Biochemist: The target is an SRPBCC family protein from Planctomycetota: MSIPTQVRPSGFNDHVFDYSCTIDRPWKTVWSWLLEPDTFVKGQFWPFRVEFLDTPTEDGPVARGFDVGTLNAHHGPFMNFCGVITRVEVGESEAVRDLEYAYGAYAVAFRLIRPSLLRIRVVGEDEHRCRVDVRVESYVRSWFGGIWTLAQRCFWPSFGRMIRRALRVRPGAD

The starting minibinder is: MKTIDEIIEEYEKTGDPKKLLKDLKKALKAFAKEQDVNSKELRFLSKFKDIFISGFNNSPDEEEGVEGLIFLAKLLKALQ

The two are predicted to dock like this:
Amino acid sequence: MSIPTQVRPSGFNDHVFDYSCTIDRPWKTVWSWLLEPDTFVKGQFWPFRVEFLDTPTEDGPVARGFDVGTLNAHHGPFMNFCGVITRVEVGESEAVRDLEYAYGAYAVAFRLIRPSLLRIRVVGEDEHRCRVDVRVESYVRSWFGGIWTLAQRCFWPSFGRMIRRALRVRPGAD
Amino acid sequence: MKTIDEIIEEYEKTGDPKKLLKDLKKALKAFAKEQDVNSKELRFLSKFKDIFISGFNNSPDEEEGVEGLIFLAKLLKALQ
């Protein structure tokens, strides 16, 4: 069972937003935290919350968190983002997860912003430090791209602060 | 009354996407009556319903819009 993902409509441009922050913790610590149950439920900034639904099949295997095929829903004002995890890759010093959003998903209005991809990558820089990269791809009405960029520029620094706050109290490697 | 399999089979025979949507709305309403107001499954179905109905109503390609409705049907079946 495949989910129909976003299609770029006429009059829309591809839009990419990138955010990065450095976390003074090992990459595996940050990645492990991202995989924990309820990280995006308990650690979200009000009013935003992301939930994941383990997707049953006819044979019934139930996977948690970042397994490929897990459905997601983003909650917040003036948005309806739902989608599926399409890629999870874990290497020796980095990991990446892609969420692809369902056809019909929107921010503000379906005729203005249609999010298509959210990528989170965690890259080890040394034994005690990593970089978290976020990439947001969207289809955006051509005259509205600057506004969408500004909105994301104001939002995403709060994600870096959330990570640092959550990991401050976590035992283990600094 | 209709099962999800019957709804899909009827669409496959008739090719009537508006009937498919109507039957799915009835099935979702029936499912919602049996759920706790805080059901995670109902929250997800409601969000996917809203997205795929929006996509269907605004799609220039009817087959693409119907794919969303069929996914919603299969998701509902899986959660029953």

Structural biologist: Every structure and binding effect discussed here is computed, not measured.

Biochemist: What happens with binder Lys77 to Arg and Ala78 to Phe?

Structural biologist: The pair is predicted to be neutral, so the starting design remains our template, the best so far. Both sit on helix 4. Position 77 has no steady target contact either way, while Phe78 rests against target Pro56, which alanine only grazes. Neither that nor new hydrogen bonds elsewhere brings an evident benefit.

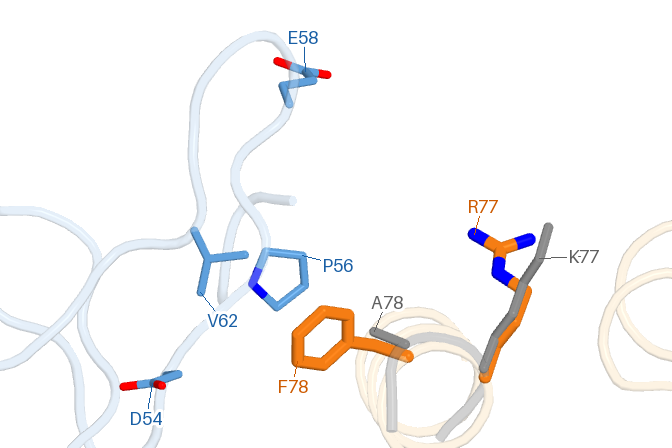
Lys77 to Arg and Ala78 to Phe near target Pro56, with old side chains gray, new ones orange and target residues blue. Here and below, any dashes link polar atoms that lie close in one sampled model; the text counts only contacts that most of the models share.

Biochemist: And Ile51 to Phe, on helix 3?

Structural biologist: That candidate is predicted to bind far worse. Isoleucine nestles against target Asn80, Cys82, Gly104 and Ala105; with phenylalanine, the binder cannot be placed reliably. A rigid ring may fit this site poorly.

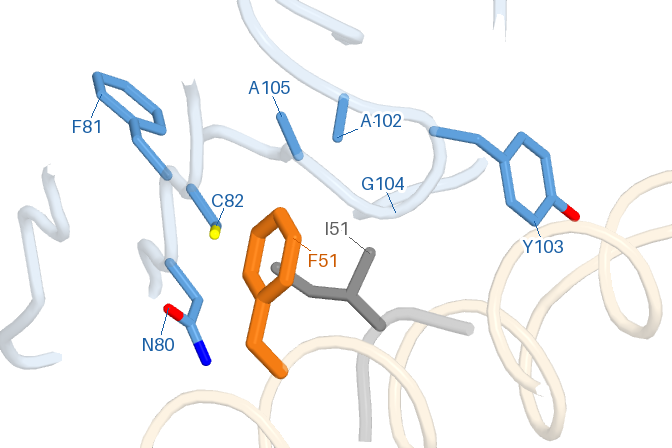
Ile51 to Phe, with target Asn80, Cys82, Gly104 and Ala105.

Biochemist: What about Lys74 to Phe, on helix 4?

Structural biologist: It is predicted to impair binding severely. Lysine only brushes target Met1, and the candidate has no dependable pose. So light a contact does not explain the loss.

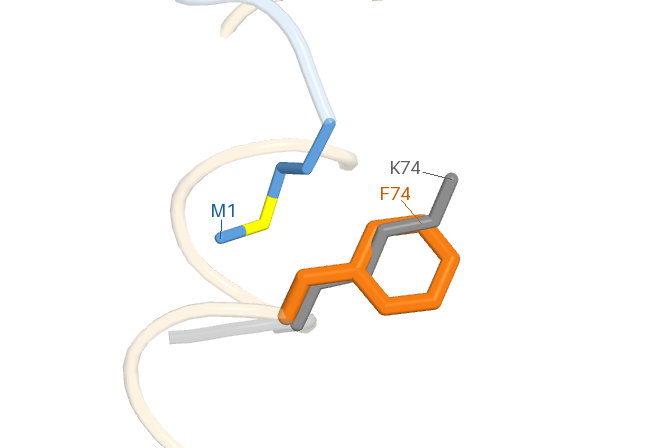
Lys74 to Phe near target Met1, with the candidate laid onto the template's pose.

Biochemist: Back on helix 3, Phe48 to Met?

Structural biologist: This is predicted to leave binding about the same, and the template stays. Phenylalanine lies against target Leu71 and Cys82, both in strands; methionine keeps only Cys82. Elsewhere some packing is lost, while binder Ser59 gains a hydrogen bond to target Tyr103. Another hydrophobic side chain apparently suffices here.

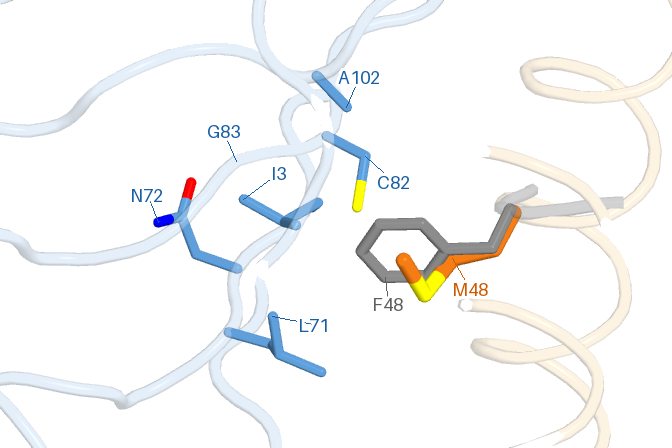
Phe48 to Met, with target Leu71 and Cys82.

Biochemist: How about Phe52 to Trp with Gly55 to Ile?

Structural biologist: Together they are predicted to be strongly deleterious. In the template's helix 3, Phe52 meets target Pro4 and Ala102, and Gly55 skims target Tyr103. The candidate finds no convincing placement. Both mutations add bulk, so crowding is plausible, though either could be responsible.

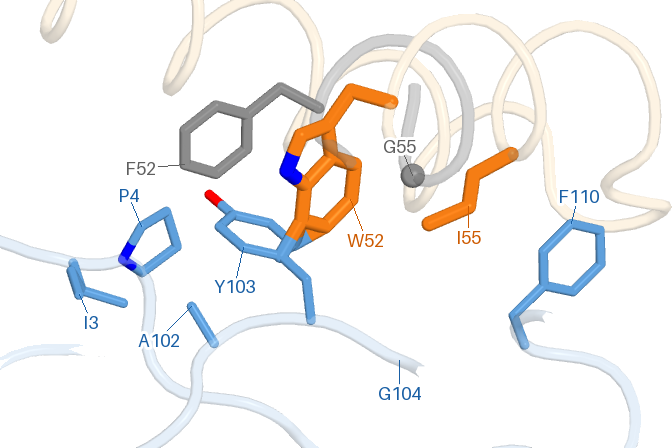
Phe52 to Trp and Gly55 to Ile, with target Pro4, Ala102 and Tyr103.

Biochemist: And Phe48 to Gln with Pro60 to Tyr?

Structural biologist: This candidate is predicted to bind worse, and its pose is uncertain. Polar glutamine may suit target Leu71 and Cys82 less than phenylalanine or methionine does. But replacing Pro60, which just reaches target Tyr103, could also loosen the binder's loop.

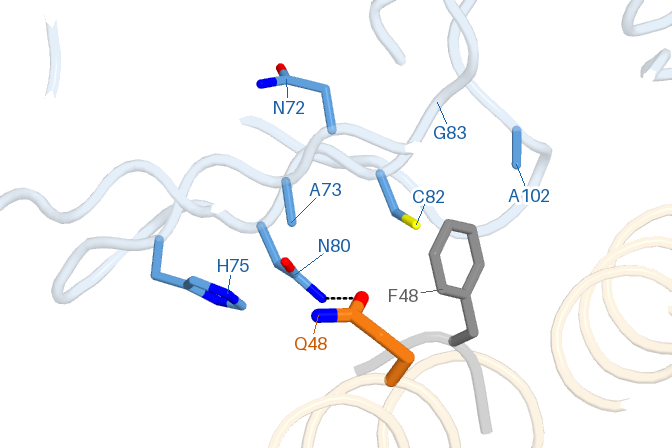
Phe48 to Gln, with target Ala73, Asn80 and Cys82.

Biochemist: What do Lys40 to Glu and Leu79 to Met do?

Structural biologist: They are predicted to impair binding. Lys40, on helix 3, hydrogen-bonds to the backbone of target Phe52 and leans on target Leu53; Leu79, on helix 4, touches target Pro56. No trustworthy pose shows their replacements. Glutamate's charged side chain cannot donate that hydrogen bond, which may matter, but the mutations are not separated.

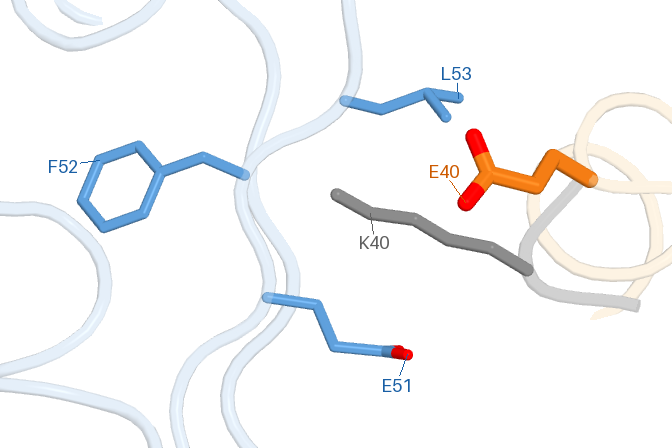
Lys40 to Glu, with target Glu51, Phe52 and Leu53.

Biochemist: On helix 4, Glu64 to Lys and Lys74 to Asp?

Structural biologist: The combination is predicted to be neutral, so the template is still the starting design. Glu64 makes only glancing contacts, whereas Lys64 lies along target Pro4, Val7 and Tyr103 and hydrogen-bonds to the backbone of target Thr5. Asp74 settles against target Met1. Added contacts need not mean a gain, and position 74 seems not to require a positive charge.

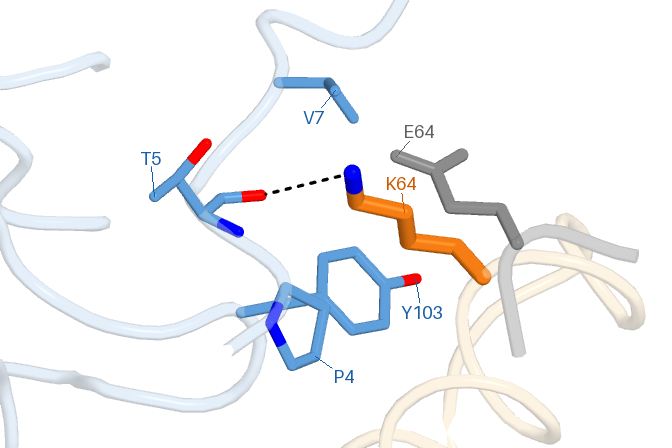
Glu64 to Lys, with target Pro4, Thr5, Val7 and Tyr103.

Biochemist: And Leu75 to Gly?

Structural biologist: It is predicted to be deleterious. Leucine covers target Leu71, and without it the binder has no clear placement. Glycine removes that hydrophobic contact and may also destabilize helix 4.

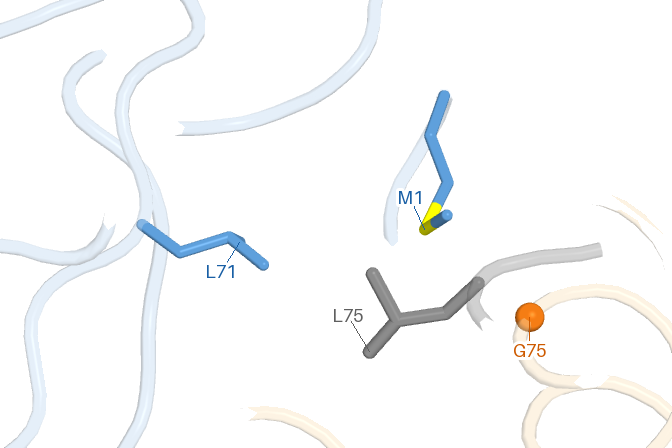
Leu75 to Gly, with target Met1 and Leu71.

Biochemist: What about Ile51 to Met with Asn58 to Tyr?

Structural biologist: This candidate is predicted to bind better and becomes the template. Met51 keeps isoleucine's partners and also reaches target Phe81 and Ala102. Further along helix 3, Tyr58 takes asparagine's place against target Phe110. Flexible methionine may fit where a ring does not, and tyrosine may offer broader aromatic packing, but neither can be credited alone.

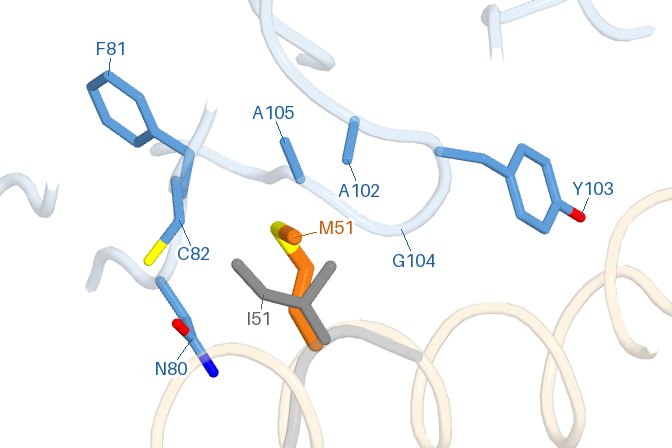
Ile51 to Met, with target Asn80, Phe81, Cys82 and Ala102.

Biochemist: On that template, Glu64 to Leu?

Structural biologist: Leucine is predicted to improve binding and is carried forward. Both side chains contact target Val7 and Tyr103 here, so the gain probably comes from giving these largely nonpolar loop residues a nonpolar partner. That fits the lack of benefit in the candidate carrying lysine there.

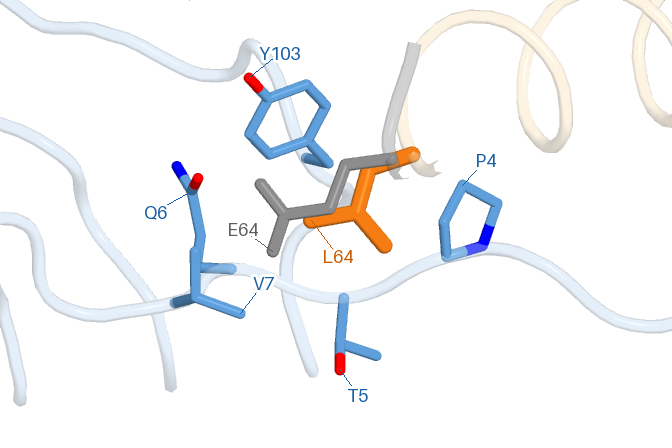
Glu64 to Leu, with target Val7 and Tyr103.

Biochemist: How do Phe31 to Tyr and Gly65 to Tyr fare?

Structural biologist: They are predicted to be highly beneficial, and both join the template. Their own contacts do not explain it: before and after, position 31 on helix 2 has no steady target partner, and position 65 on helix 4 only grazes target Tyr103. Elsewhere, binder Ser54 gains a hydrogen bond to target Arg111, the backbone of binder Phe56 gains one to Tyr103, and binder Ser59 meets target Pro9. The binder may sit differently against these loops.

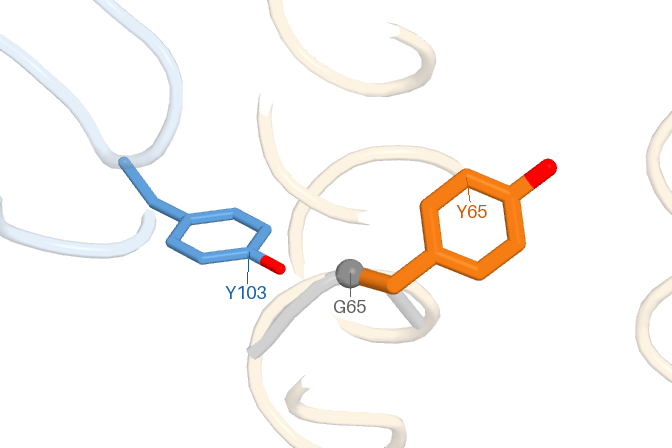
Gly65 to Tyr, with target Tyr103.

Biochemist: On helix 3, Lys47 to His and Asp50 to His?

Structural biologist: That candidate is predicted to bind about equally well, leaving the template unchanged. His47 keeps contact with target His75 and its backbone hydrogen bond to target Asn80, but loses lysine's other hydrogen bonds and its packing against target Ala73 and Cys82. Position 50 hardly touches Asn80 either way. Lysine's extra contacts appear dispensable.

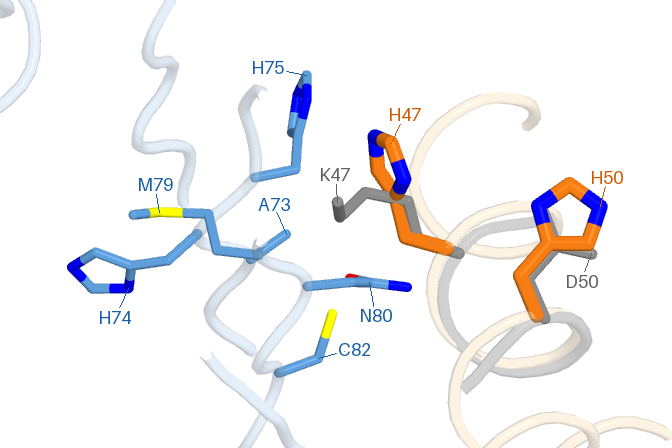
Lys47 to His and Asp50 to His, with target Ala73, His75, Asn80 and Cys82.

Biochemist: And Phe52 to Met with Asp61 to Val?

Structural biologist: These are predicted to impair binding greatly, and the pose changes. Phe52 contacts target Pro4 and Tyr103, whereas Met52 meets target Asn80. Loop residue Asp61 holds Tyr103 through packing and a backbone hydrogen bond; Val61 merely brushes target Ala107. Losing the hold on Tyr103 may be the cost, through either mutation or both.

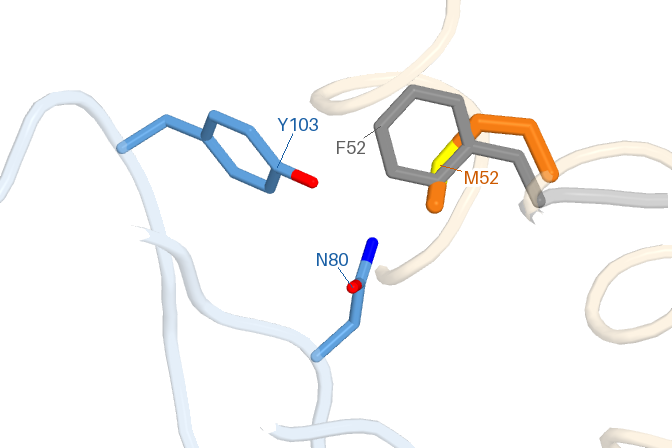
Phe52 to Met, with target Asn80 and Tyr103 and the template laid onto the new pose.

Biochemist: What about Met51 to Tyr and Gly55 to Tyr?

Structural biologist: The candidate is predicted to bind far worse. Tyr51 keeps methionine's partners and adds hydrogen bonds to target Asn80, Phe81 and Cys82. Tyr55 trades glycine's backbone hydrogen bond to target Tyr103 for packing against target Tyr103, Gly104 and Arg114, plus a hydrogen bond to Arg114. However, binder Lys47 and Ser54 lose hydrogen bonds to target His74 and Arg111, respectively. The rings may disturb the surrounding fit, consistent with the earlier bulky mutations at these positions.

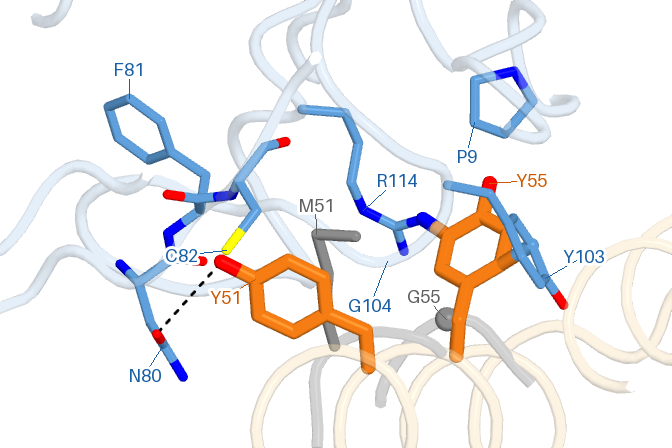
Met51 to Tyr and Gly55 to Tyr, with target Asn80, Cys82, Tyr103 and Arg114.

Biochemist: Which design comes out best?

Structural biologist: The template carrying Phe31 to Tyr, Ile51 to Met, Asn58 to Tyr, Glu64 to Leu and Gly65 to Tyr. It is predicted to bind far better than the start, with a confidently modelled interface. Its sequence is: MKTIDEIIEEYEKTGDPKKLLKDLKKALKAYAKEQDVNSKELRFLSKFKDMFISGFNYSPDEELYVEGLIFLAKLLKALQ

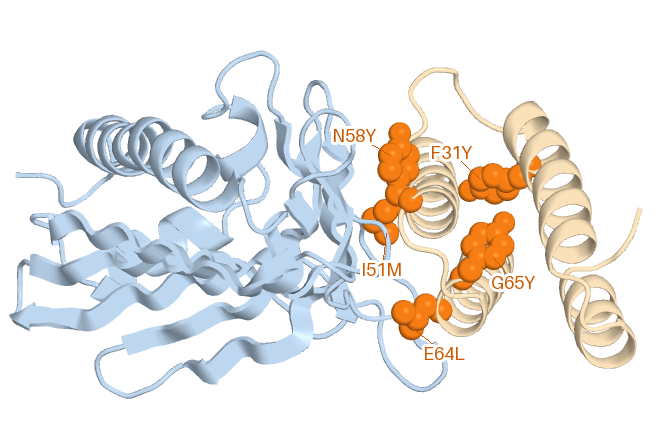
The final complex, with the target pale blue, the binder pale orange and side chains that differ from the start as orange spheres.

Biochemist: So what does this target want from a binder?

Structural biologist: The predictions favor a largely hydrophobic face on helices 3 and 4. Binder Phe44, Phe48, Phe71 and Leu75 gather around target Leu71, with methionine tolerated at 48. Alongside, binder Lys40 bonds to the target backbone, and binder Arg43 forms a salt bridge with target Glu51. Positions 43, 44 and 71 are never varied, so their importance is inferred from contacts.

Around the target's Tyr103 loop, the favored binder has flexible methionine at 51, phenylalanine at 52, tiny glycine at 55, aromatic tyrosine at 58, aspartate at 61 and nonpolar leucine at 64. Tyrosines at 31 and 65 are favored as a pair, perhaps acting indirectly.

The predictions argue against rings at 51, phenylalanine at 74 and glycine at 75. From paired mutations only, they also disfavor bulk at 55, glutamine at 48, glutamate at 40, and tryptophan or methionine at 52. Overall, they favor side chains that fit over those that simply add contacts.